Interviewer: The target is a carrier domain-containing protein from Actinomycetes: MSDDVISTVTGIVAGEFGLPAADIGPDVDLGSLEGADSVKVLRAVAKIERTYDIELEDDQVFGLKTVRDAATLVVATLAEKEPSGGGR

The starting binder is a nanobody, numbered sequentially along its chain: QVQLQESGGGLVQAGGSLRLSCTTSGFTFSIHTLSWFRQAPGEEREFVGAIIVSKGSTYYADSVKGRFTISRDNAKNTFYLQMNSLKTEDTAVYYCAALTSPFLIGVSPYWYDYWGQGTQVTVSS

Computed backbone of the complex, before any changes:
Amino acid sequence: MSDDVISTVTGIVAGEFGLPAADIGPDVDLGSLEGADSVKVLRAVAKIERTYDIELEDDQVFGLKTVRDAATLVVATLAEKEPSGGGR
Amino acid sequence: QVQLQESGGGLVQAGGSLRLSCTTSGFTFSIHTLSWFRQAPGEEREFVGAIIVSKGSTYYADSVKGRFTISRDNAKNTFYLQMNSLKTEDTAVYYCAALTSPFLIGVSPYWYDYWGQGTQVTVSS
């Protein structure tokens, strides 16, 4: 997992939740965070989609618990959108 | 103002089957997701499975996938958890829960607005 994707996603979530990025561990359940709110999570998802120019499916979003989950989805989605070099 | 009531819990031998029911009432048109969670003594509530009301899509925890099935009877305002091939580790209090926001992540118990009182399932060896 790229640490720069985790860092970027953490910053987006921190901004929407109004928390310091350092308080958001990559494996922490987002619902357990102070001030957690489903609207904040959906806004964070929308900002992630815009930041990376990607679209996450509803079932992928349903299953998210953590920043690491979101970062994993970003990396996988980017790989489908812009496949790396072997065989292109 | 959504009310949820579970039924169908009980004692069953390992390898057996049991069907839980959750009856919904109140502002049921506002429900986006209906889910089952379970809690064993000394554990946190664990996601079991869910149905997205508008789509009929279902989601299951890996530990129950292939053994448990969620279905819904709109005419009765009831959704079900069919539990097959039960194991002793399935022993828990089972809860139904409702999520009324259309924008939520659904596998964490922290997001659910309404909960039933729970029904005990005990799987004996």
């Amino acid at each position: 997992m790229s640490d720069d994707v985790i860092s970027t996603v953490t910053g987006i979530v921190a901004g929407e939740f109004g928390l310091p990025a350092a308080d958001i561990g990559p494996d922490v359940d987002l619902g357990s965070l102070e001030g957690a709110d489903s609207v904040k999570v959906l806004r964070a998802v929308a900002k992630i989609e815009r930041t990376y120019d990607i679209e996450l499916e509803d079932d992928q979003v349903f299953g998210l618990k953590t920043v690491r989950d979101a970062a994993t989805l970003v990396v996988a989605t980017l790989a489908e959108k812009e496949p790396s070099g072997g065989g292109r | 103002q959504v009310q949820l009531q579970e039924s169908g819990g009980g004692l069953v031998q390992a390898g057996g089957s049991l069907r839980l029911s959750c009856t919904t009432s109140g502002f049921t048109f506002s429900i986006h997701t209906l889910s089952w969670f379970r809690q064993a003594p000394g554990e946190e509530r664990e996601f079991v499975g869910a149905i997205i009301v508008s789509k009929g899509s279902t989601y299951y925890a890996d530990s129950v996938k292939g053994r448990f099935t969620i279905s819904r009877d709109n005419a009765k305002n009831t959704f079900y958890l069919q539990m097959n091939s039960l194991k002793t580790e399935d022993t828990a209090v089972y809860y139904c829960a409702a999520l009324t926001s259309p924008f939520l992540i659904g596998v964490s118990p922290y997001w659910y607005d309404y909960w039933g009182q729970g029904t005990q399932v005990t799987v004996s060896s």

Designer: All structures and binding effects here are computed predictions, not measurements.

Interviewer: The binder's Trp111, in CDR3, rests against target Leu30, Gly31, Ala36, Asp37 and Val41. Is the Trp111Lys variant predicted to bind more strongly or more weakly than the start?

Designer: More weakly, and it has no reliable pose. A charged, flexible lysine probably cannot cover that patch as the broad ring does. The start remains the parent, the best design so far, on which each variant is built.

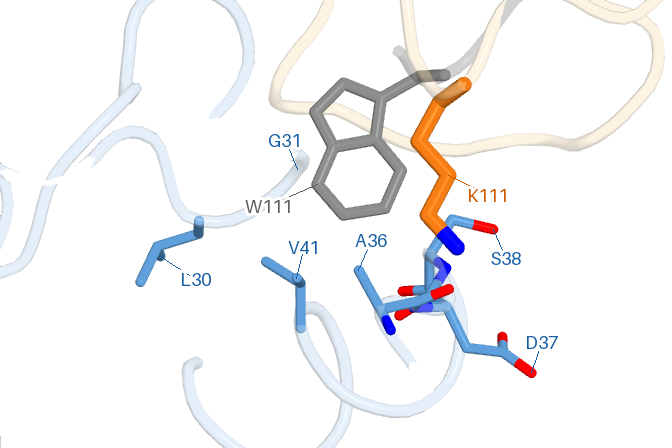
Trp111Lys overlaid on the parent's pose near target Leu30, Ala36 and Val41, with the old side chain gray, the new one orange and target residues blue. In every panel, a dashed line is a polar contact in that particular model; some don't hold up in repeat predictions, and the text doesn't count them.

Interviewer: Ile52 in CDR2 touches target Phe62, and Ser108 in CDR3 hydrogen-bonds to target Asp29. Do Ile52Leu and Ser108Thr together sacrifice binding strength?

Designer: Yes, predicted strength drops. Both replacements change shape more than chemistry, but without a dependable pose I cannot blame either.

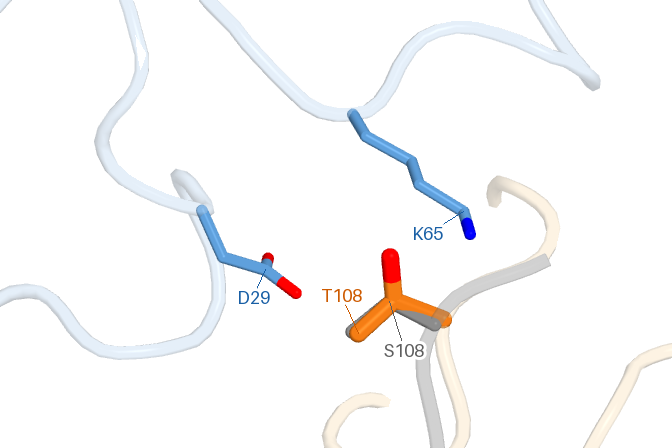
Ser108Thr beside target Asp29 and Lys65.

Interviewer: Tyr59 in CDR2 contacts target Asp59 and Phe62, while Val107 in CDR3 meets target Phe62, Gly63 and Lys65. Tell me plainly whether Tyr59Met with Val107Leu helps or harms.

Designer: It harms predicted binding, and the pose is uncertain. Either replacement might disturb the fit around Phe62.

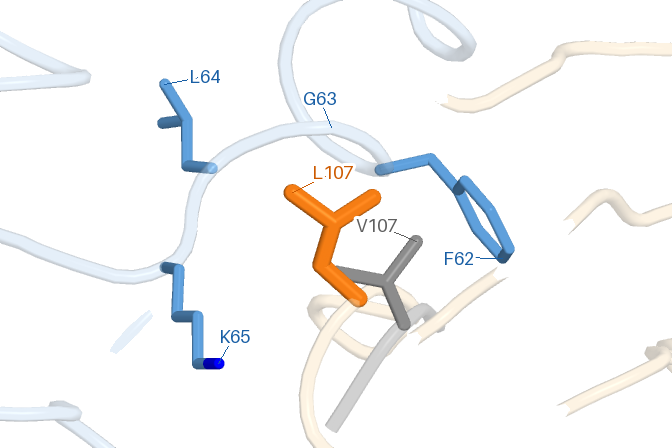
Val107Leu near target Phe62, Gly63 and Lys65.

Interviewer: Ala50 in CDR2 also touches target Phe62. Hypothetically, would Ala50Met make binding worse or better?

Designer: Worse, by the prediction. No convincing pose emerges, though I suspect there is too little room for methionine.

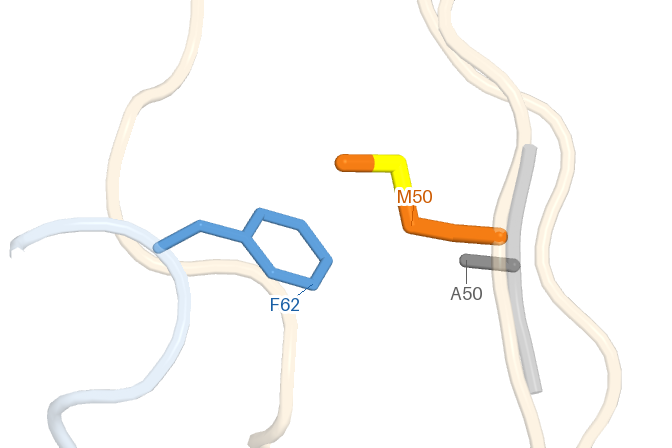
Ala50Met beside target Phe62.

Interviewer: In CDR3, Ile105 sits against target Val41, Val61 and Leu64, and Gly106 shares a backbone hydrogen bond with target Phe62. What is the expected effect of Ile105Ser with Gly106Leu?

Designer: Binding is expected to fall sharply, with no trustworthy pose. Serine gives up hydrophobic surface and leucine may crowd the loop, but their effects cannot be separated.

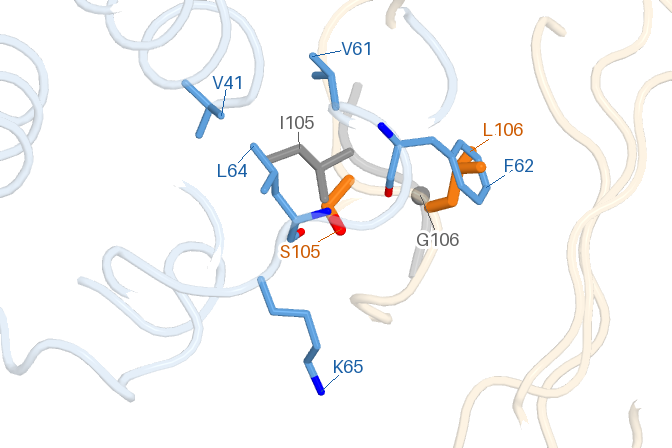
Ile105Ser and Gly106Leu overlaid on the parent's pose near target Val41, Val61, Phe62 and Leu64.

Interviewer: Phe103 in CDR3 grazes target Ser38 and Leu42, while Ile105 occupies that hydrophobic patch. Is a variant with Phe103Leu and Ile105Arg stronger or weaker than the parent?

Designer: Weaker in the prediction, and its placement is unclear. A charge among hydrophobic side chains is a plausible cause, though this pair does not isolate it.

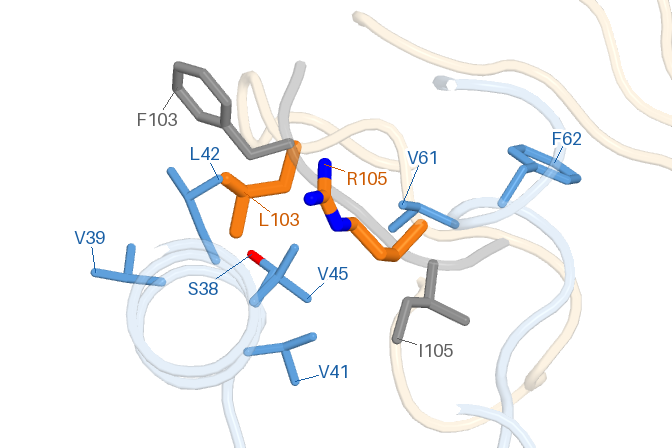
Ile105Arg and Phe103Leu near target Ser38, Val41, Leu42 and Val61.

Interviewer: Thr33 in CDR1 leans on target Phe62. Does Thr33Met cost binding strength?

Designer: No, predicted strength is about the same, so the parent stays. Methionine still touches Phe62 while binder Ile52 loses it, perhaps an even trade.

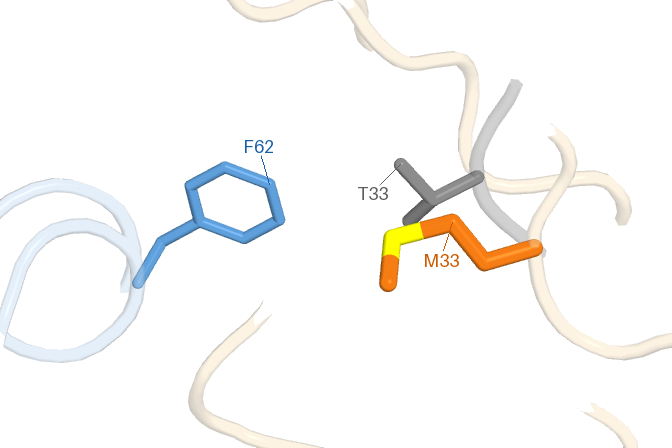
Thr33Met beside target Phe62.

Interviewer: In CDR3, Leu99 has no consistent target contact, and Leu104 only brushes target Leu42 and Phe62. Do Leu99Ala and Leu104Pro together help or harm?

Designer: They help predicted binding, and both enter the parent. Pro104 nestles against target Ser38, Val41 and Leu42, and its backbone hydrogen-bonds with that of Phe62. Binder Pro102 gains a backbone hydrogen bond to Ser38, while binder Ile52 loses Phe62. The loop may sit more snugly, but neither replacement alone can take the credit.

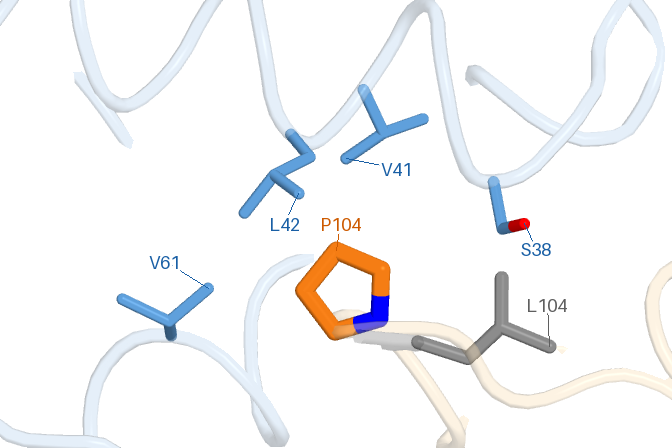
Leu104Pro among target Ser38, Val41, Leu42 and Val61.

Interviewer: Binder Phe103 now just skims target Ser38. Would Phe103Leu alone make binding worse or better?

Designer: Better, as modelled, and it is carried forward. Leucine only grazes target Ser38 and Phe62, which explains little. Binder Trp111 picks up a contact with target Leu30, so the benefit may come from the loop settling differently.

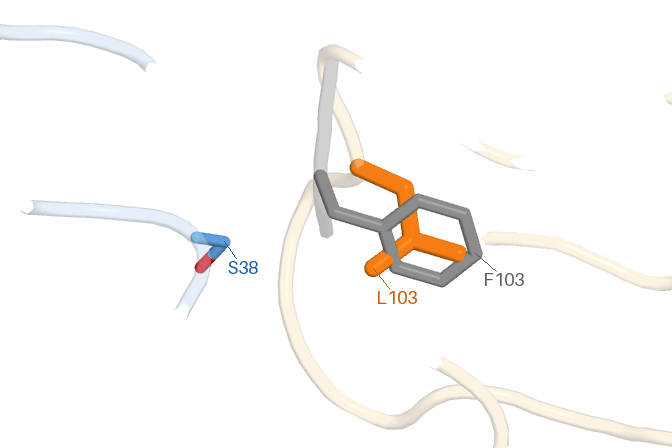
Phe103Leu beside target Ser38.

Interviewer: Binder Gly106 has its backbone bond to target Phe62. What should we expect from Gly106Tyr?

Designer: Much weaker predicted binding. The bond survives and tyrosine adds packing against Phe62, so the contacts do not explain the loss. The loop may need glycine's small size or backbone freedom, which would also fit the variant containing Gly106Leu.

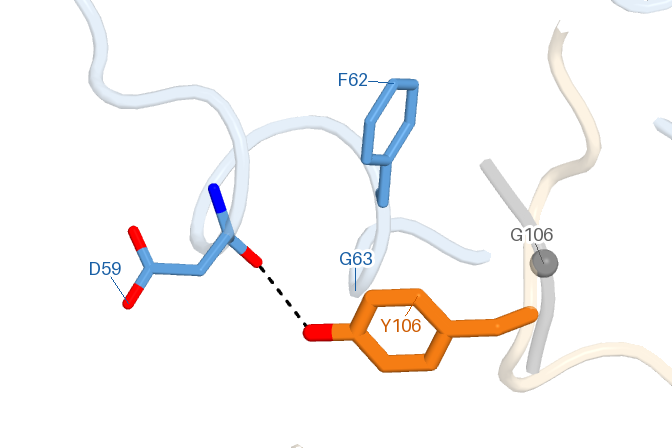
Gly106Tyr near target Asp59, Phe62 and Gly63.

Interviewer: Binder Ser108 hydrogen-bonds to target Asp29. Is the Ser108Lys variant a stronger or weaker binder?

Designer: Far weaker by prediction, with no settled pose. Lysine could in principle pair with aspartate, but this spot seems to suit a compact side chain. The earlier loss involving threonine is compatible with that.

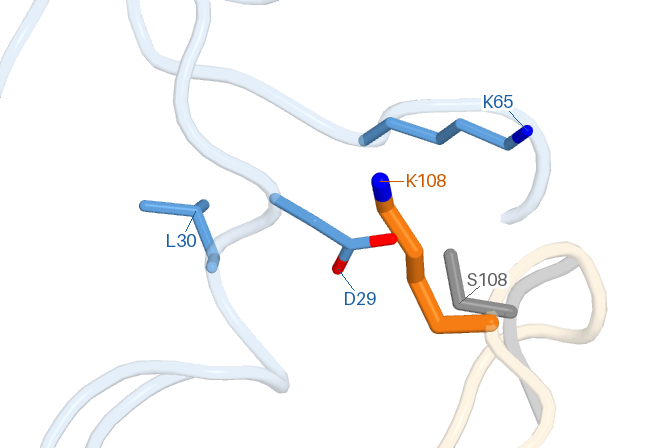
Ser108Lys overlaid on the parent's pose near target Asp29, Leu30 and Lys65.

Interviewer: Binder Leu103 makes only glancing contact with target Ser38 and Phe62. Does Leu103Ser sacrifice strength?

Designer: Yes, a great deal of predicted strength. Serine still brushes Ser38, and the contacts hardly account for so large a change. Since leucine beats both phenylalanine and serine, a medium-sized hydrophobic residue may best support the loop's shape.

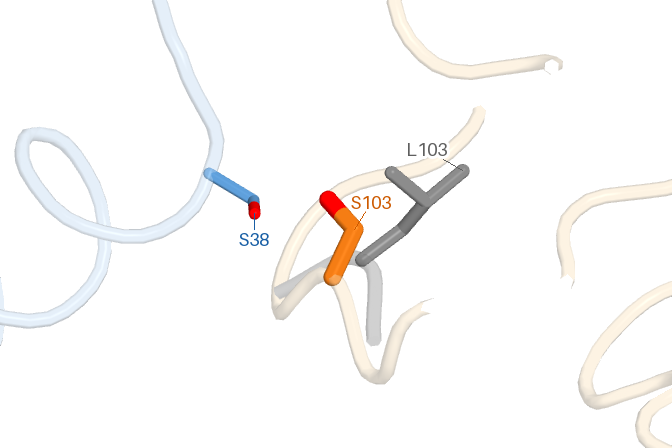
Leu103Ser beside target Ser38.

Interviewer: In this parent's CDR3, Ile105 touches target Val41 and Leu64, and Tyr110 lies on target Asp29, Gly31 and Ser32. Plainly, does Ile105Pro with Tyr110His help or harm?

Designer: It harms modelled binding severely. Pro105 keeps both contacts, but His110 loses Asp29, and binder Pro104 loses target Ser38, Val41 and its backbone bond to Phe62. Consecutive prolines may distort the loop, although histidine could contribute.

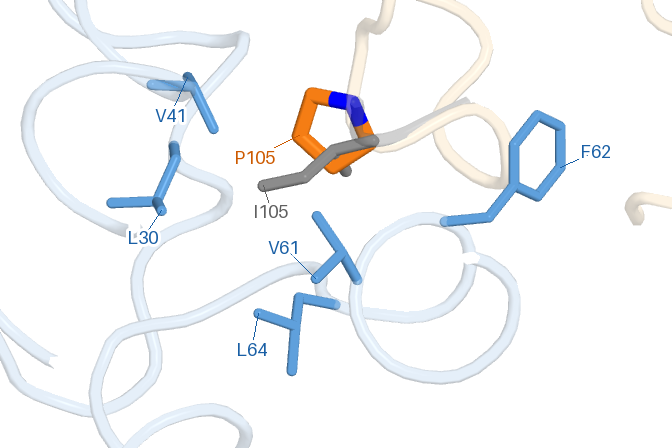
Ile105Pro near target Val41, Val61, Phe62 and Leu64.

Interviewer: Binder Pro104 contacts target Ser38, Val41 and Leu42 and bonds to the Phe62 backbone. Would Pro104Val make binding worse or better?

Designer: Better in the prediction, so valine joins the parent. It keeps only Val41 and Leu42, so added contacts are not the reason. Its compact branched shape may fit better than the original leucine while constraining the backbone less than proline.

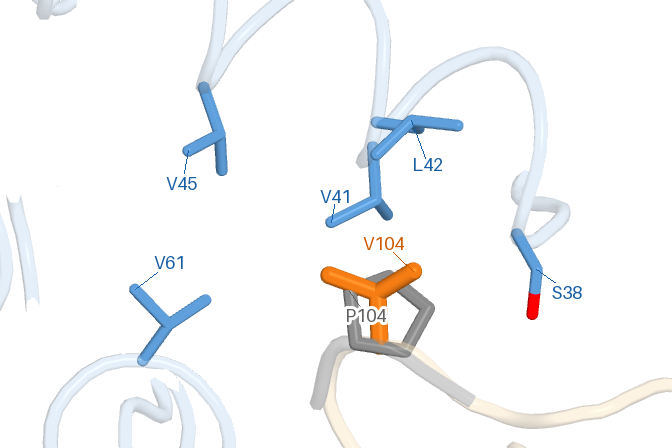
Pro104Val among target Ser38, Val41, Leu42 and Val45.

Interviewer: Ser101 in CDR3 hydrogen-bonds to target Ser38. In short, what is the expected effect of Ser101Asp?

Designer: It is expected to diminish binding greatly. Aspartate keeps the bond, and binder Val107 gains a backbone bond with target Phe62, but binder Trp111 loses target Leu30. The charge may be costly to bury, or may shift the loop.

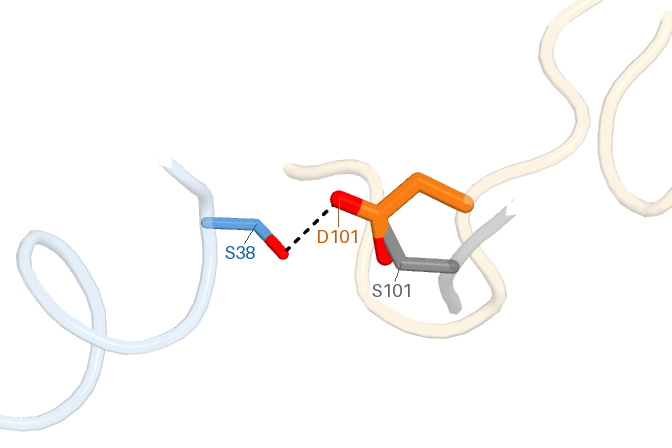
Ser101Asp beside target Ser38.

Interviewer: Binder Ile105 contacts target Val41, Val61 and Leu64, and Tyr112 in CDR3 scarcely reaches target Phe62. Is Ile105Gln with Tyr112Phe stronger or weaker than the parent?

Designer: Far weaker, as computed. Gln105 keeps Val41 and Leu64 and hydrogen-bonds to the Leu64 backbone, but loses Val61. Phe112 has no lasting contact. A polar amide probably suits this greasy patch poorly, though the missing tyrosine hydroxyl may matter too.

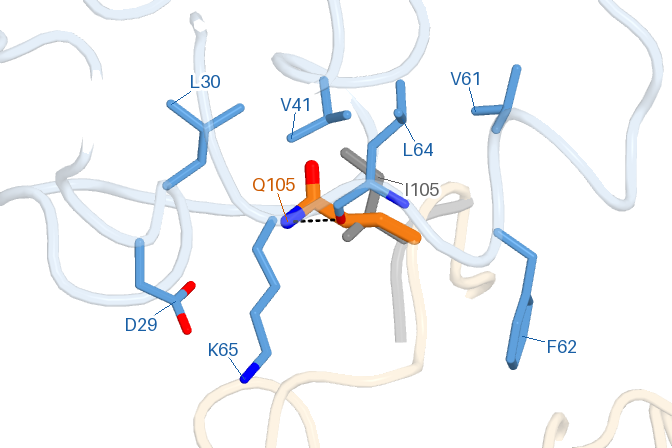
Ile105Gln near target Val41, Val61 and Leu64.

Interviewer: Binder Val104 rests on target Val41 and Leu42, next to Ile105 on its patch. Do Val104Pro and Ile105Leu together sacrifice strength?

Designer: Yes, the predicted loss is large. Proline recovers target Ser38 and the Phe62 backbone bond, and leucine adds target Leu30 to isoleucine's contacts, so the contacts offer no explanation. Proline undoes an earlier gain, which leaves leucine's share uncertain.

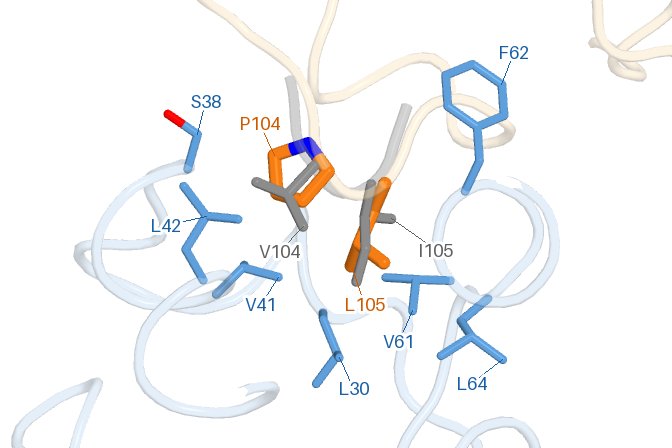
Ile105Leu and Val104Pro near target Leu30, Val41, Leu42 and Leu64.

Interviewer: Binder Tyr110 covers target Asp29, Gly31 and Ser32. Tell me whether Tyr110Asn helps or harms.

Designer: Neither, really, in the prediction, so the parent keeps tyrosine. Asparagine retains Gly31 and Ser32 and hydrogen-bonds to Asp29, which may make up for the lost ring.

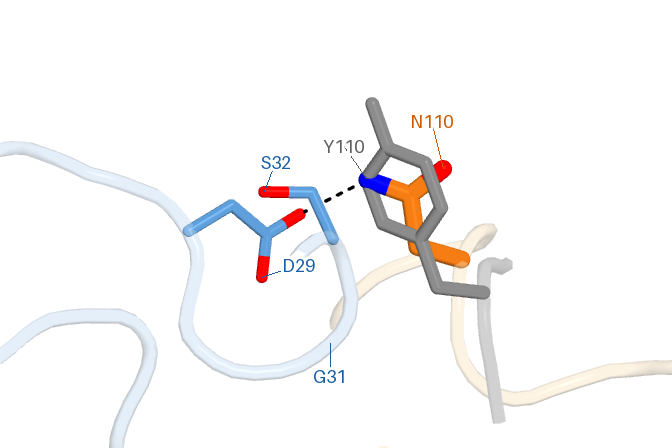
Tyr110Asn beside target Asp29, Gly31 and Ser32.

Interviewer: With binder Ile105 against target Val41, Val61 and Leu64, would Ile105Trp make binding worse or better?

Designer: Far worse, as modelled. Tryptophan keeps those contacts, reaches target Leu30, Lys65 and Ala70, and hydrogen-bonds to the Val61 backbone. Binder Val104 also gains Val61, and binder Val107 a backbone bond with target Phe62. None of that explains a loss, so I infer that accommodating the large ring strains the fit.

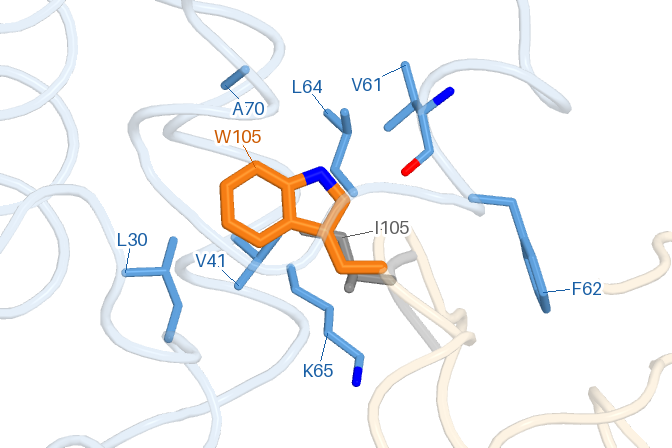
Ile105Trp among target Leu30, Val41, Val61, Leu64, Lys65 and Ala70.

Interviewer: Which design comes out best overall?

Designer: The one carrying Leu99Ala, Phe103Leu and Leu104Val relative to the start. It is predicted to bind far better, with a confidently modelled interface. Its sequence is: QVQLQESGGGLVQAGGSLRLSCTTSGFTFSIHTLSWFRQAPGEEREFVGAIIVSKGSTYYADSVKGRFTISRDNAKNTFYLQMNSLKTEDTAVYYCAAATSPLVIGVSPYWYDYWGQGTQVTVSS

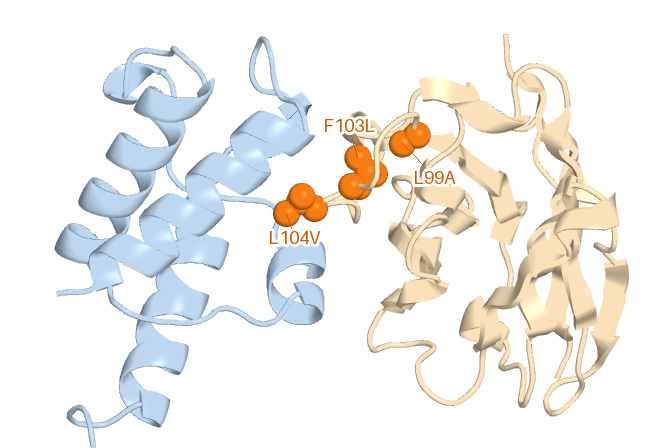
The final complex, with the target pale blue, the binder pale orange and side chains that differ from the start as orange spheres.

Interviewer: What does this target want from a binder?

Designer: The predictions favor a CDR3 that lays closely fitted hydrophobic side chains against the target's helices. Binder Val104 covers target Val41 and Leu42, Ile105 meets target Val41, Val61 and Leu64, and the broad ring of Trp111 spans the patch around target Leu30 and Ala36. Target Phe62 is surrounded by the binder's framework Phe47, along with Ala50, Tyr59 and Val107, while Gly106 bonds to its backbone.

Around that core, they favor small neutral serines at binder positions 101 and 108, bonding to target Ser38 and Asp29 respectively. Leucine is preferred at 103 despite its light contact, and 110 accepts tyrosine or asparagine. Ala99 is carried along, but its own effect is unknown.

They argue against bulk at binder positions 50, 105 and 106, aspartate at 101, serine at 103, and lysine at 108 or 111. Every variant replacing Ile105 fares worse, although only tryptophan appears there without a second change. Extra contacts alone are a poor guide, because the predictions seem to favor side chains that fit the space and support the loop's shape.